# Minibinder design against MOTHER of FT and TFL1-like protein

Target, Protein MOTHER of FT and TFL1-like isoform X1 from seed plants: MARSVEPLVVGRVIGDVLDMFTPASEFTVRYGTKQVTNGCDIKPSAAADKPHVQILGHPFSSNLYTLVMVDPDAPSPSEPRLREWLHWIVVDIPEGQDSTKGRELVAYMGPQPPTGIHRYILALFKQEGAMEGRIQVADARANFSTRRFAAQNRLGLPVAAVYFNSQKEPAAKKR

Starting binder, 63 residues: MSDEAQDQNQRRALRTIYPYLAPLKEMAKTDPGARRAYREMQREARINRREYAEFLRAWRARQ

Structure prediction before any mutation:
Amino acid sequence: MARSVEPLVVGRVIGDVLDMFTPASEFTVRYGTKQVTNGCDIKPSAAADKPHVQILGHPFSSNLYTLVMVDPDAPSPSEPRLREWLHWIVVDIPEGQDSTKGRELVAYMGPQPPTGIHRYILALFKQEGAMEGRIQVADARANFSTRRFAAQNRLGLPVAAVYFNSQKEPAAKKR
Amino acid sequence: MSDEAQDQNQRRALRTIYPYLAPLKEMAKTDPGARRAYREMQREARINRREYAEFLRAWRARQ
């Protein structure tokens, strides 16, 4: 099946960010005309604004989803002492719809890798119901734990995930 | 000579690095790995303490 987690294992997304899971849902992530596939390269300039994120399924189902975007390689892959850097959280996304129909808890911050090649993981979780009770997202993006956030909010294991690579673009030179 | 495009590139580069510097500096008080990461980010930003302070003042004044 095309929903294998093997690319996530090879890319160490399973391990560094997520536990092993069985894919149970599908979503698409698209920056402009480019659809994100596991391990693809996306330039920071192409990802400066939010991607289009569409959850596949029945558009009037009662199922709701949480989307999390993180960088485990911040500030650099050689010394990732800020792992994970939190880039985006959207909750209450209805099945069959896109992320604009959810509630943005942490504003999108596009990739800004200062050095080295960074992974950017988008993980999708199926909610047990509307996000209620204690939702605590620190105002700091540093040292976020996707695992701990999921556990604290009863999100369980992911139902889908995808990642891309990004690195600093060359600066324009003055002639 | 020093034109608007070059100044904007420098400000953009510092804004890219700035979010990481504050948490790394705090962690560096007790964590050698964070200290190494902080120094790496300073080298990437190519700023010294005075230039960084001047950048922050200028950036905040425009908010």
């Amino acid at each position: 099946m095309a929903r294998s987690v093997e690319p996530l294992v090879v890319g160490r997304v399973i391990g560094d960010v997520l536990d092993m899971f069985t894919p149970a849902s599908e979503f698409t992530v698209r920056y402009g005309t480019k659809q994100v596939t596991n391990g693809c390269d996306i330039k920071p300039s192409a990802a400066a604004d939010k991607p289009h994120v569409q959850i596949l399924g029945h558009p009037f189902s009662s199922n709701l989803y949480t989307l999390v975007m993180v960088d485990p390689d911040a500030p650099s892959p050689s010394e990732p002492r800020l792992r994970e850097w939190l880039h985006w959280i959207v909750v209450d996304i209805p099945e069959g719809q896109d992320s604009t129909k959810g509630r943005e808890l942490v504003a999108y911050m596009g990739p800004q890798p200062p050095t080295g090649i960074h992974r950017y993981i988008l993980a999708l979780f199926k909610q047990e119901g509307a996000m209620e009770g204690r939702i605590q997202v620190a105002d700091a993006r540093a040292n976020f734990s996707t695992r701990r956030f999921a556990a604290q909010n009863r999100l369980g294991l992911p139902v889908a995930a995808v990642y891309f690579n990004s690195q600093k673009e060359p600066a324009a030179k003055k002639r | 000579m020093s034109d608007e495009a070059q100044d904007q590139n420098q400000r953009r580069a510092l804004r890219t690095i700035y979010p990481y510097l504050a948490p790394l500096k705090e962690m560096a008080k007790t964590d050698p790995g964070a200290r190494r990461a902080y120094r790496e980010m300073q080298r990437e930003a190519r700023i010294n303490r005075r230039e960084y302070a001047e950048f922050l003042r200028a950036w905040r004044a425009r908010q």

The site consisted mostly of target loops. The binder's two helices met a largely nonpolar patch formed by the target's P75, L82 and P114, together with W85 on a strand. Around it lay the target's polar S76, Q112 and T115 and its charged E79 and R81.

All structures and outcomes here were computed, and none was measured in a laboratory. Each variant was built on the working design, the best up to that point, and compared with it.

## 1. L24→M

L24→M was evaluated for its effect on binding, and the prediction was strongly unfavorable. Leucine at this position in the binder's first helix had rested against the target's P75 and L82. Methionine is also hydrophobic, but longer and unbranched, and the variant could not be placed reliably on the target. Hydrophobicity alone was apparently not enough.

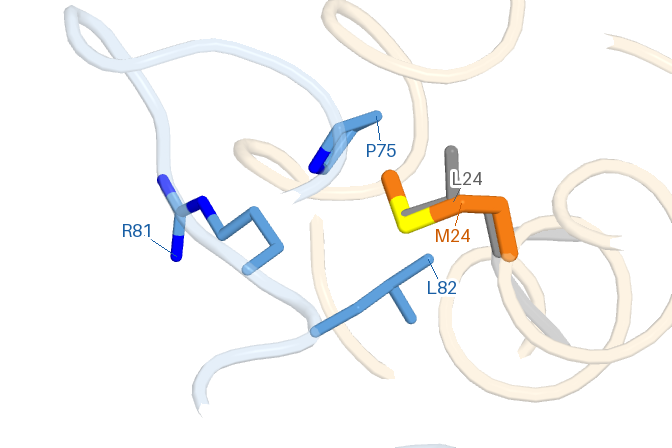
L24→M near the target's P75, R81 and L82, with the old side chain gray, the new one orange and target residues blue. Here and below, any dashes link polar atoms that lie close in one sampled model; a bond that most other predictions lack is treated as absent in the text.

## 2. L24→N

Carrying L24→N, the modelled complex appeared far less stable than the working design. Asparagine is close to leucine in size, but its polar amide is probably a poor partner for the target's P75 and L82. No dependable binding arrangement emerged.

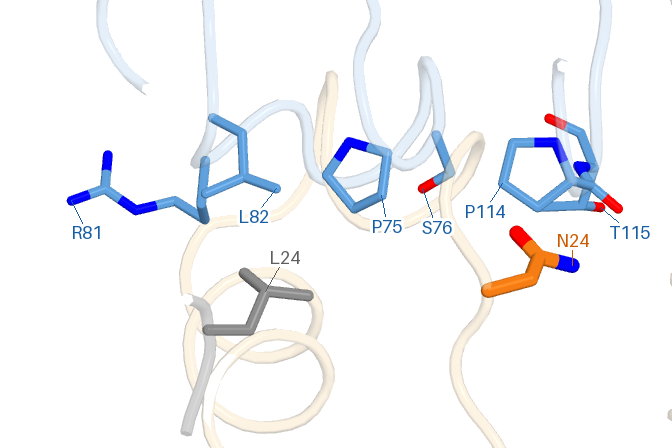
L24→N laid onto the earlier design's pose, near the target's P75, L82 and P114.

## 3. L24→Y

With L24→Y, the binder was predicted to hold the target much more loosely. Its position was again uncertain, so no new contacts could be assigned. A large, flat ring may not fit where leucine had met the target's P75 and L82. The working design kept L24.

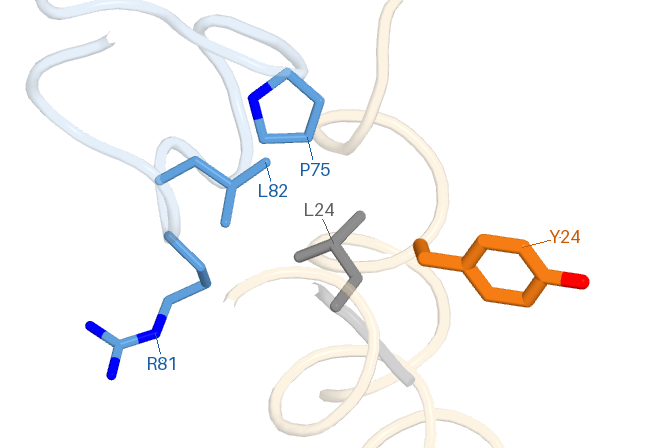
L24→Y superimposed on the earlier design's pose, beside the target's P75, R81 and L82.

## 4. W59→R

Modelled with the target, the W59→R variant was seemingly a much stronger binder. Neither side chain, late in the second helix, made lasting contact with the target. The gains came in the first helix: the binder's N9 formed hydrogen bonds to the target's Q112 and E169, and its R12 settled against the target's A48.

Replacing a bulky hydrophobic residue with a charged one may have changed how the helices sat, though the contacts did not reveal a mechanism. This variant became the working design.

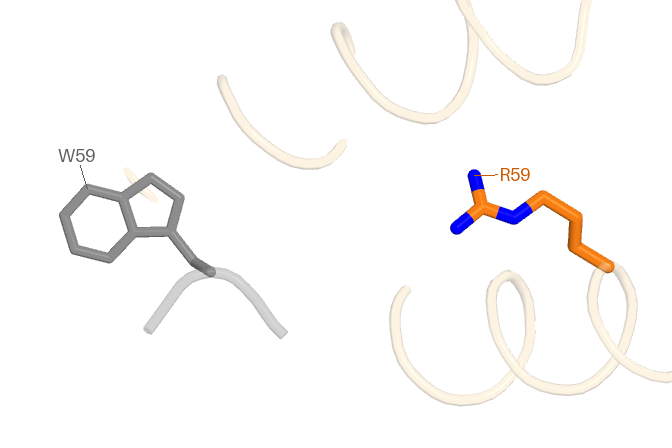
W59→R with the old binder laid onto the new pose and no target residue near enough to draw.

## 5. A34→D

With the working design as the baseline, A34→D sharply lowered predicted affinity. Alanine in the second helix had lain against the target's R81. Aspartate kept that contact and added a salt bridge, while the binder's M27 and A37 gained contacts with the target's L82 and R81, respectively.

These additions did not explain the loss. The cost of stripping water from a carboxylate, or aspartate's poor helix propensity, may have outweighed them. A34 stayed.

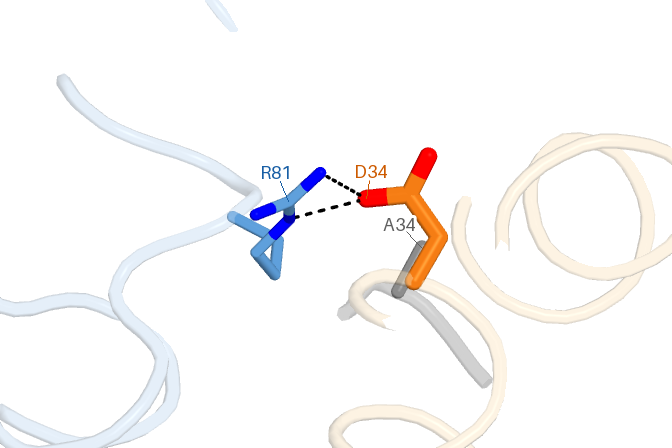
A34→D beside the target's R81.

## 6. P19→Q

In the model, P19→Q appeared to leave the binder better at binding the target. Both residues leaned on the target's W85, so the contacts offered no explanation. Proline cannot donate a backbone hydrogen bond, and glutamine plausibly made the first helix more regular. The mutation joined W59→R in the working design.

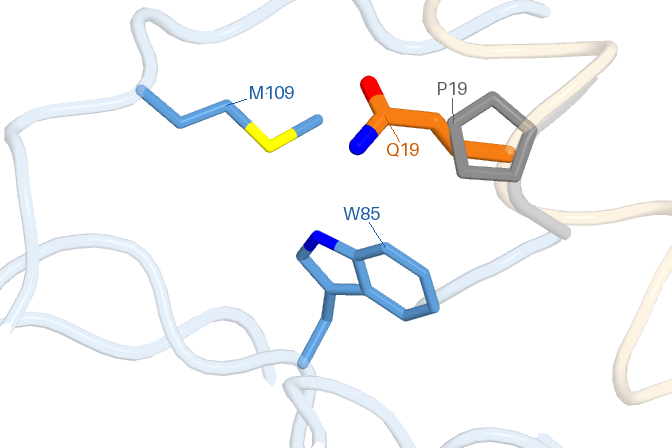
P19→Q near the target's W85 and M109.

## 7. R36→Q

The computed verdict on R36→Q was neutral. Arginine in the second helix had formed a salt bridge with the target's E79, but also lay near the like charge of the target's R81. Glutamine only grazed E79, and the binder's Q19 picked up a contact with the target's M109. Losing an attraction and a repulsion together may have evened out. R36 was retained.

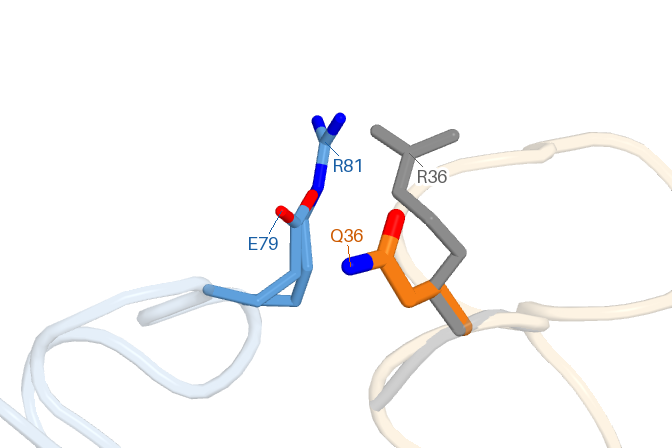
R36→Q with the target's E79 and R81.

## 8. L24→W

The complex carrying L24→W was predicted to be far less stable than the working design. Leucine's fit against the target's P75 and L82 gave way to an unresolved binding arrangement. Together with methionine, asparagine and tyrosine, this suggested that the position needed both leucine's nonpolar character and its compact, branched shape.

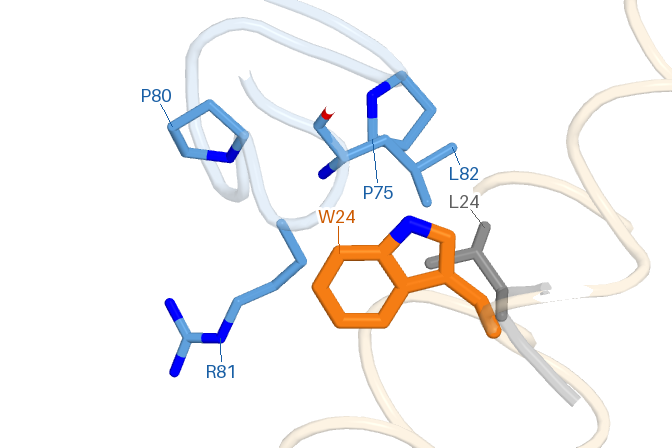
L24→W laid onto the earlier design's pose, near the target's P75, P80, R81 and L82.

## 9. R36→K

With R36→K, the binder was expected to hold the target about as before. Lysine still lay against the target's E79, but without the salt bridge or the close approach to the target's R81. As with glutamine, the bridge seemed dispensable. The mutation was not carried forward.

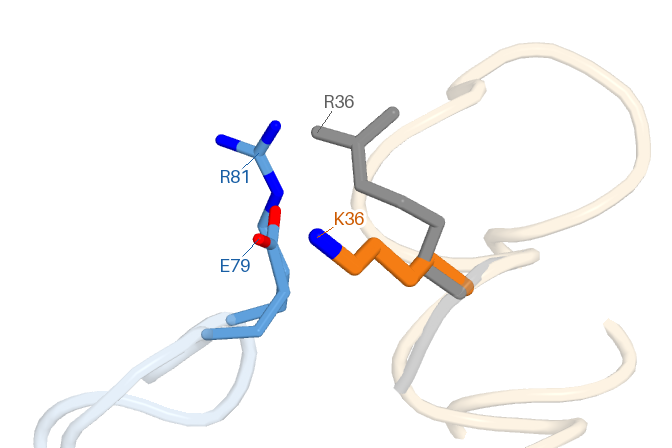
R36→K next to the target's E79 and R81.

## 10. A13→W

Modelled in the complex, the A13→W variant was seemingly a weaker binder. Alanine in the first helix had only brushed the target's Q112, whereas tryptophan pressed against its P44, Q112, P113 and K168. The binder's T16 and N48 gained hydrogen bonds to the target's Q112 and K168, respectively.

However, the binder's N9 lost its contact with the target's S45 and its hydrogen bonds to Q112 and E169. The large ring probably displaced interactions worth more than those it added. A13 stayed.

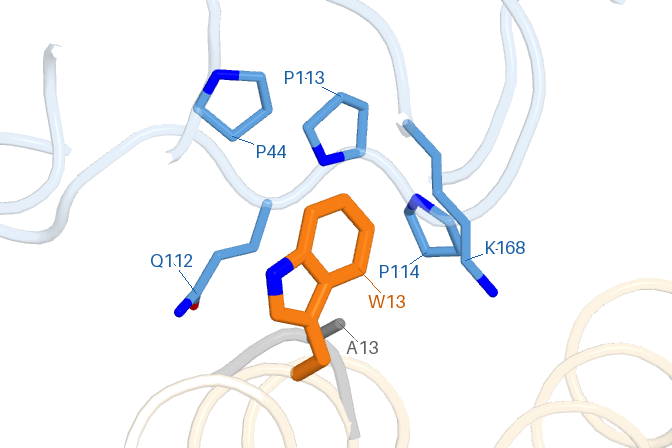
A13→W among the target's P44, Q112, P113, P114 and K168.

## 11. R12→Q

Relative to the working design, R12→Q kept predicted affinity near baseline. Arginine in the first helix had touched the target's A48 and Q112, and the shorter glutamine reached only Q112. Neither the charge nor the A48 contact seemed important. The working design was unchanged.

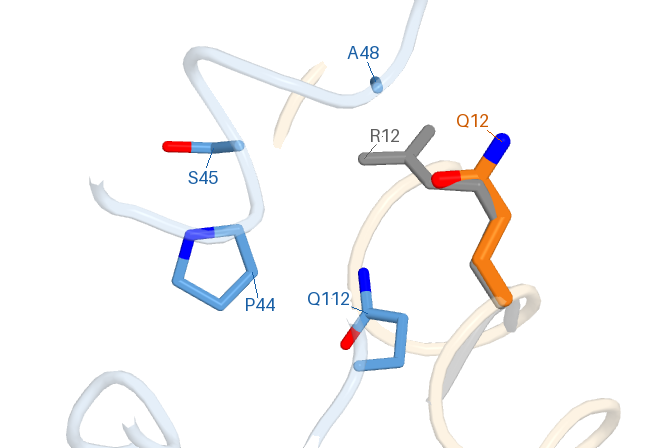
R12→Q near the target's P44, S45, A48 and Q112.

## 12. Y20→F

In the model, Y20→F left the binder no better or worse at binding. Phenylalanine in the first helix kept all of tyrosine's contacts, with the target's A74, P75, L82, W85 and P114. The hydroxyl apparently added little on this nonpolar patch. Y20 was retained.

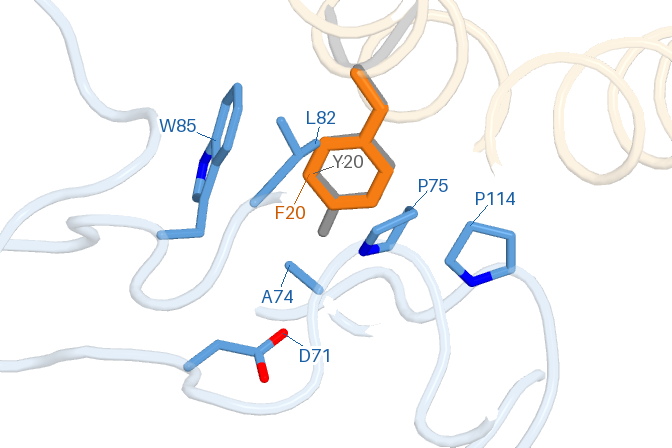
Y20→F among the target's A74, P75, L82, W85 and P114.

## 13. R62→E

R62→E was assessed for its effect on binding, and the prediction was neutral. Arginine near the binder's C-terminus had only skimmed the target's K174, and glutamate found no stable partner. The charge reversal was probably too peripheral to matter and was not kept.

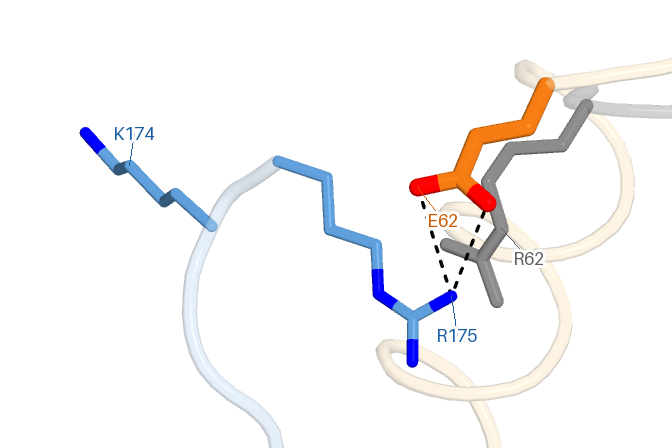
R62→E near the target's K174 and R175.

## 14. G33→D

Carrying G33→D, the modelled complex appeared about as stable as the working design. Glycine in the second helix had made marginal contact with the target's E79 and R81. Aspartate lay against E79, bringing like charges together.

Meanwhile, the binder's D31 and A37 gained contacts with the target's R81 and E79, respectively, and the binder's R36 was no longer close to R81. These changes may have offset the new repulsion. G33 stayed.

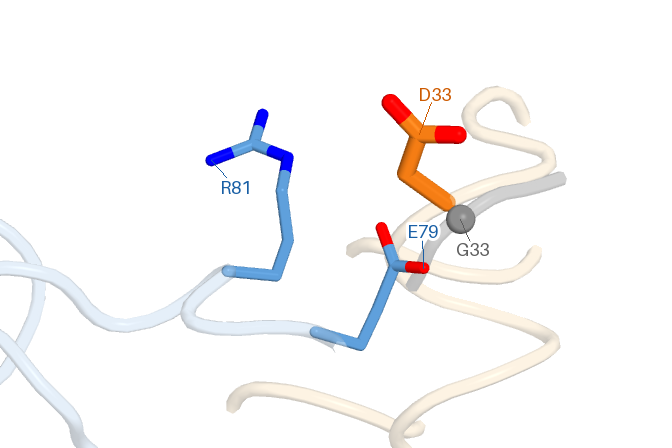
G33→D beside the target's E79 and R81.

## 15. R12→L

With R12→L, the binder was predicted to bind much as before. Like glutamine, leucine kept the contact with the target's Q112 and gave up its A48. Charged, polar and nonpolar side chains thus all seemed acceptable here, and R12 remained.

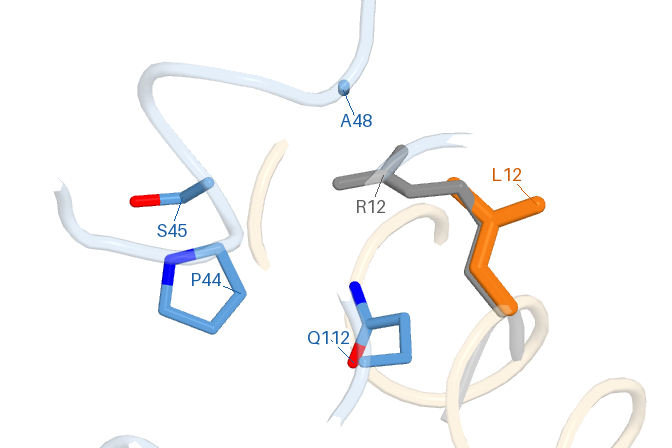
R12→L with the target's P44, S45, A48 and Q112.

## 16. N48→Q

As modelled, the N48→Q variant was seemingly no different as a binder. Both amides in the second helix made only glancing contact with the target's K168, so the extra methylene brought no new interaction. It was not adopted.

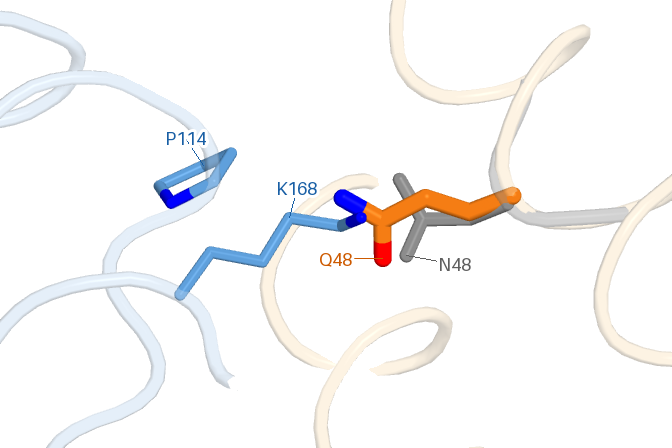
N48→Q near the target's P114 and K168.

## 17. E51→D

Against the working design, E51→D left computed affinity about level. Glutamate in the second helix had formed a salt bridge with the target's K168 and touched its A171. The shorter aspartate scarcely reached K168, which suggested that these outlying contacts contributed little. E51 stayed.

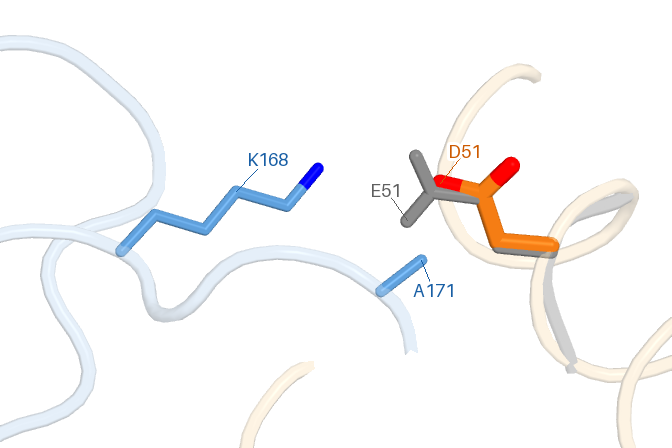
E51→D with the target's K168 and A171.

## 18. E40→R

In the model, E40→R neither helped nor harmed binding appreciably. Glutamate in the second helix had hydrogen-bonded to the target's S76, while arginine bonded to its S78 and T115 instead. The binder's N9 also gained a backbone hydrogen bond with the target's Q112. Serine and threonine can donate or accept hydrogen bonds, which may explain why either charge served. E40 was retained.

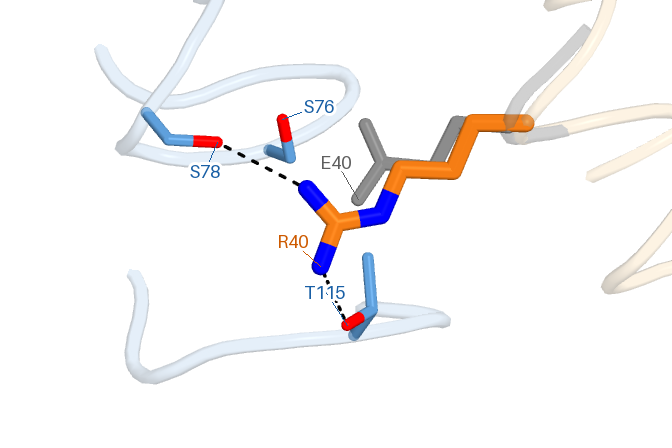
E40→R near the target's S76, S78 and T115.

## 19. Y20→M

The predicted effect of Y20→M on binding was neutral. Methionine kept the contacts with the target's P75, L82, W85 and P114 but not A74, and the binder's E44 lost touch with the target's P114. Taken with phenylalanine, this implied that covering the patch mattered more than having an aromatic ring. Y20 stayed.

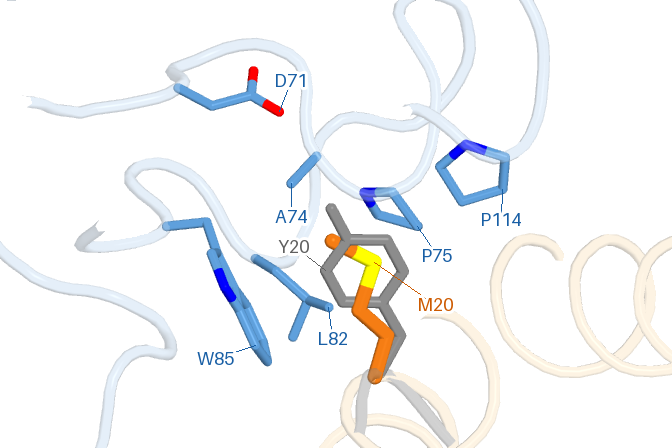
Y20→M among the target's A74, P75, L82, W85 and P114.

## The final design

The best design carried P19→Q + W59→R. It was predicted to bind far better than the starting design, with a confidently modelled interface.

Final sequence: MSDEAQDQNQRRALRTIYQYLAPLKEMAKTDPGARRAYREMQREARINRREYAEFLRARRARQ

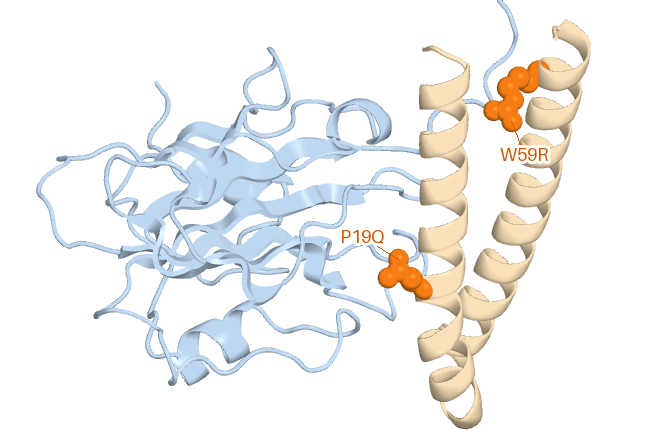
The whole final complex, with the target pale blue, the binder pale orange and the side chains that differ from the start as orange spheres.

## What the target wants from a binder

The predictions favored nonpolar coverage of the target's P75, L82, W85 and P114, supplied chiefly by the binder's Y20 and L24, with I17, P23 and M41 around them. Position 24 accepted only leucine among the residues tried, whereas position 20 tolerated tyrosine, phenylalanine or methionine.

They also favored glutamine over proline at binder position 19 and arginine over tryptophan at 59, both probably through effects on the binder's own structure. Hydrogen bonds from the binder's N9 to the target's Q112 and E169 appeared with one gain and vanished with one loss, so a polar side chain there looked worth preserving.

The substitutions to avoid, according to the models, were tryptophan at binder position 13 and aspartate at 34, where alanine did better despite making fewer interactions. Binder positions 12, 33, 36, 40, 48, 51 and 62 tolerated the changes tried, and salt bridges around the edge of the site were a poor guide to predicted affinity.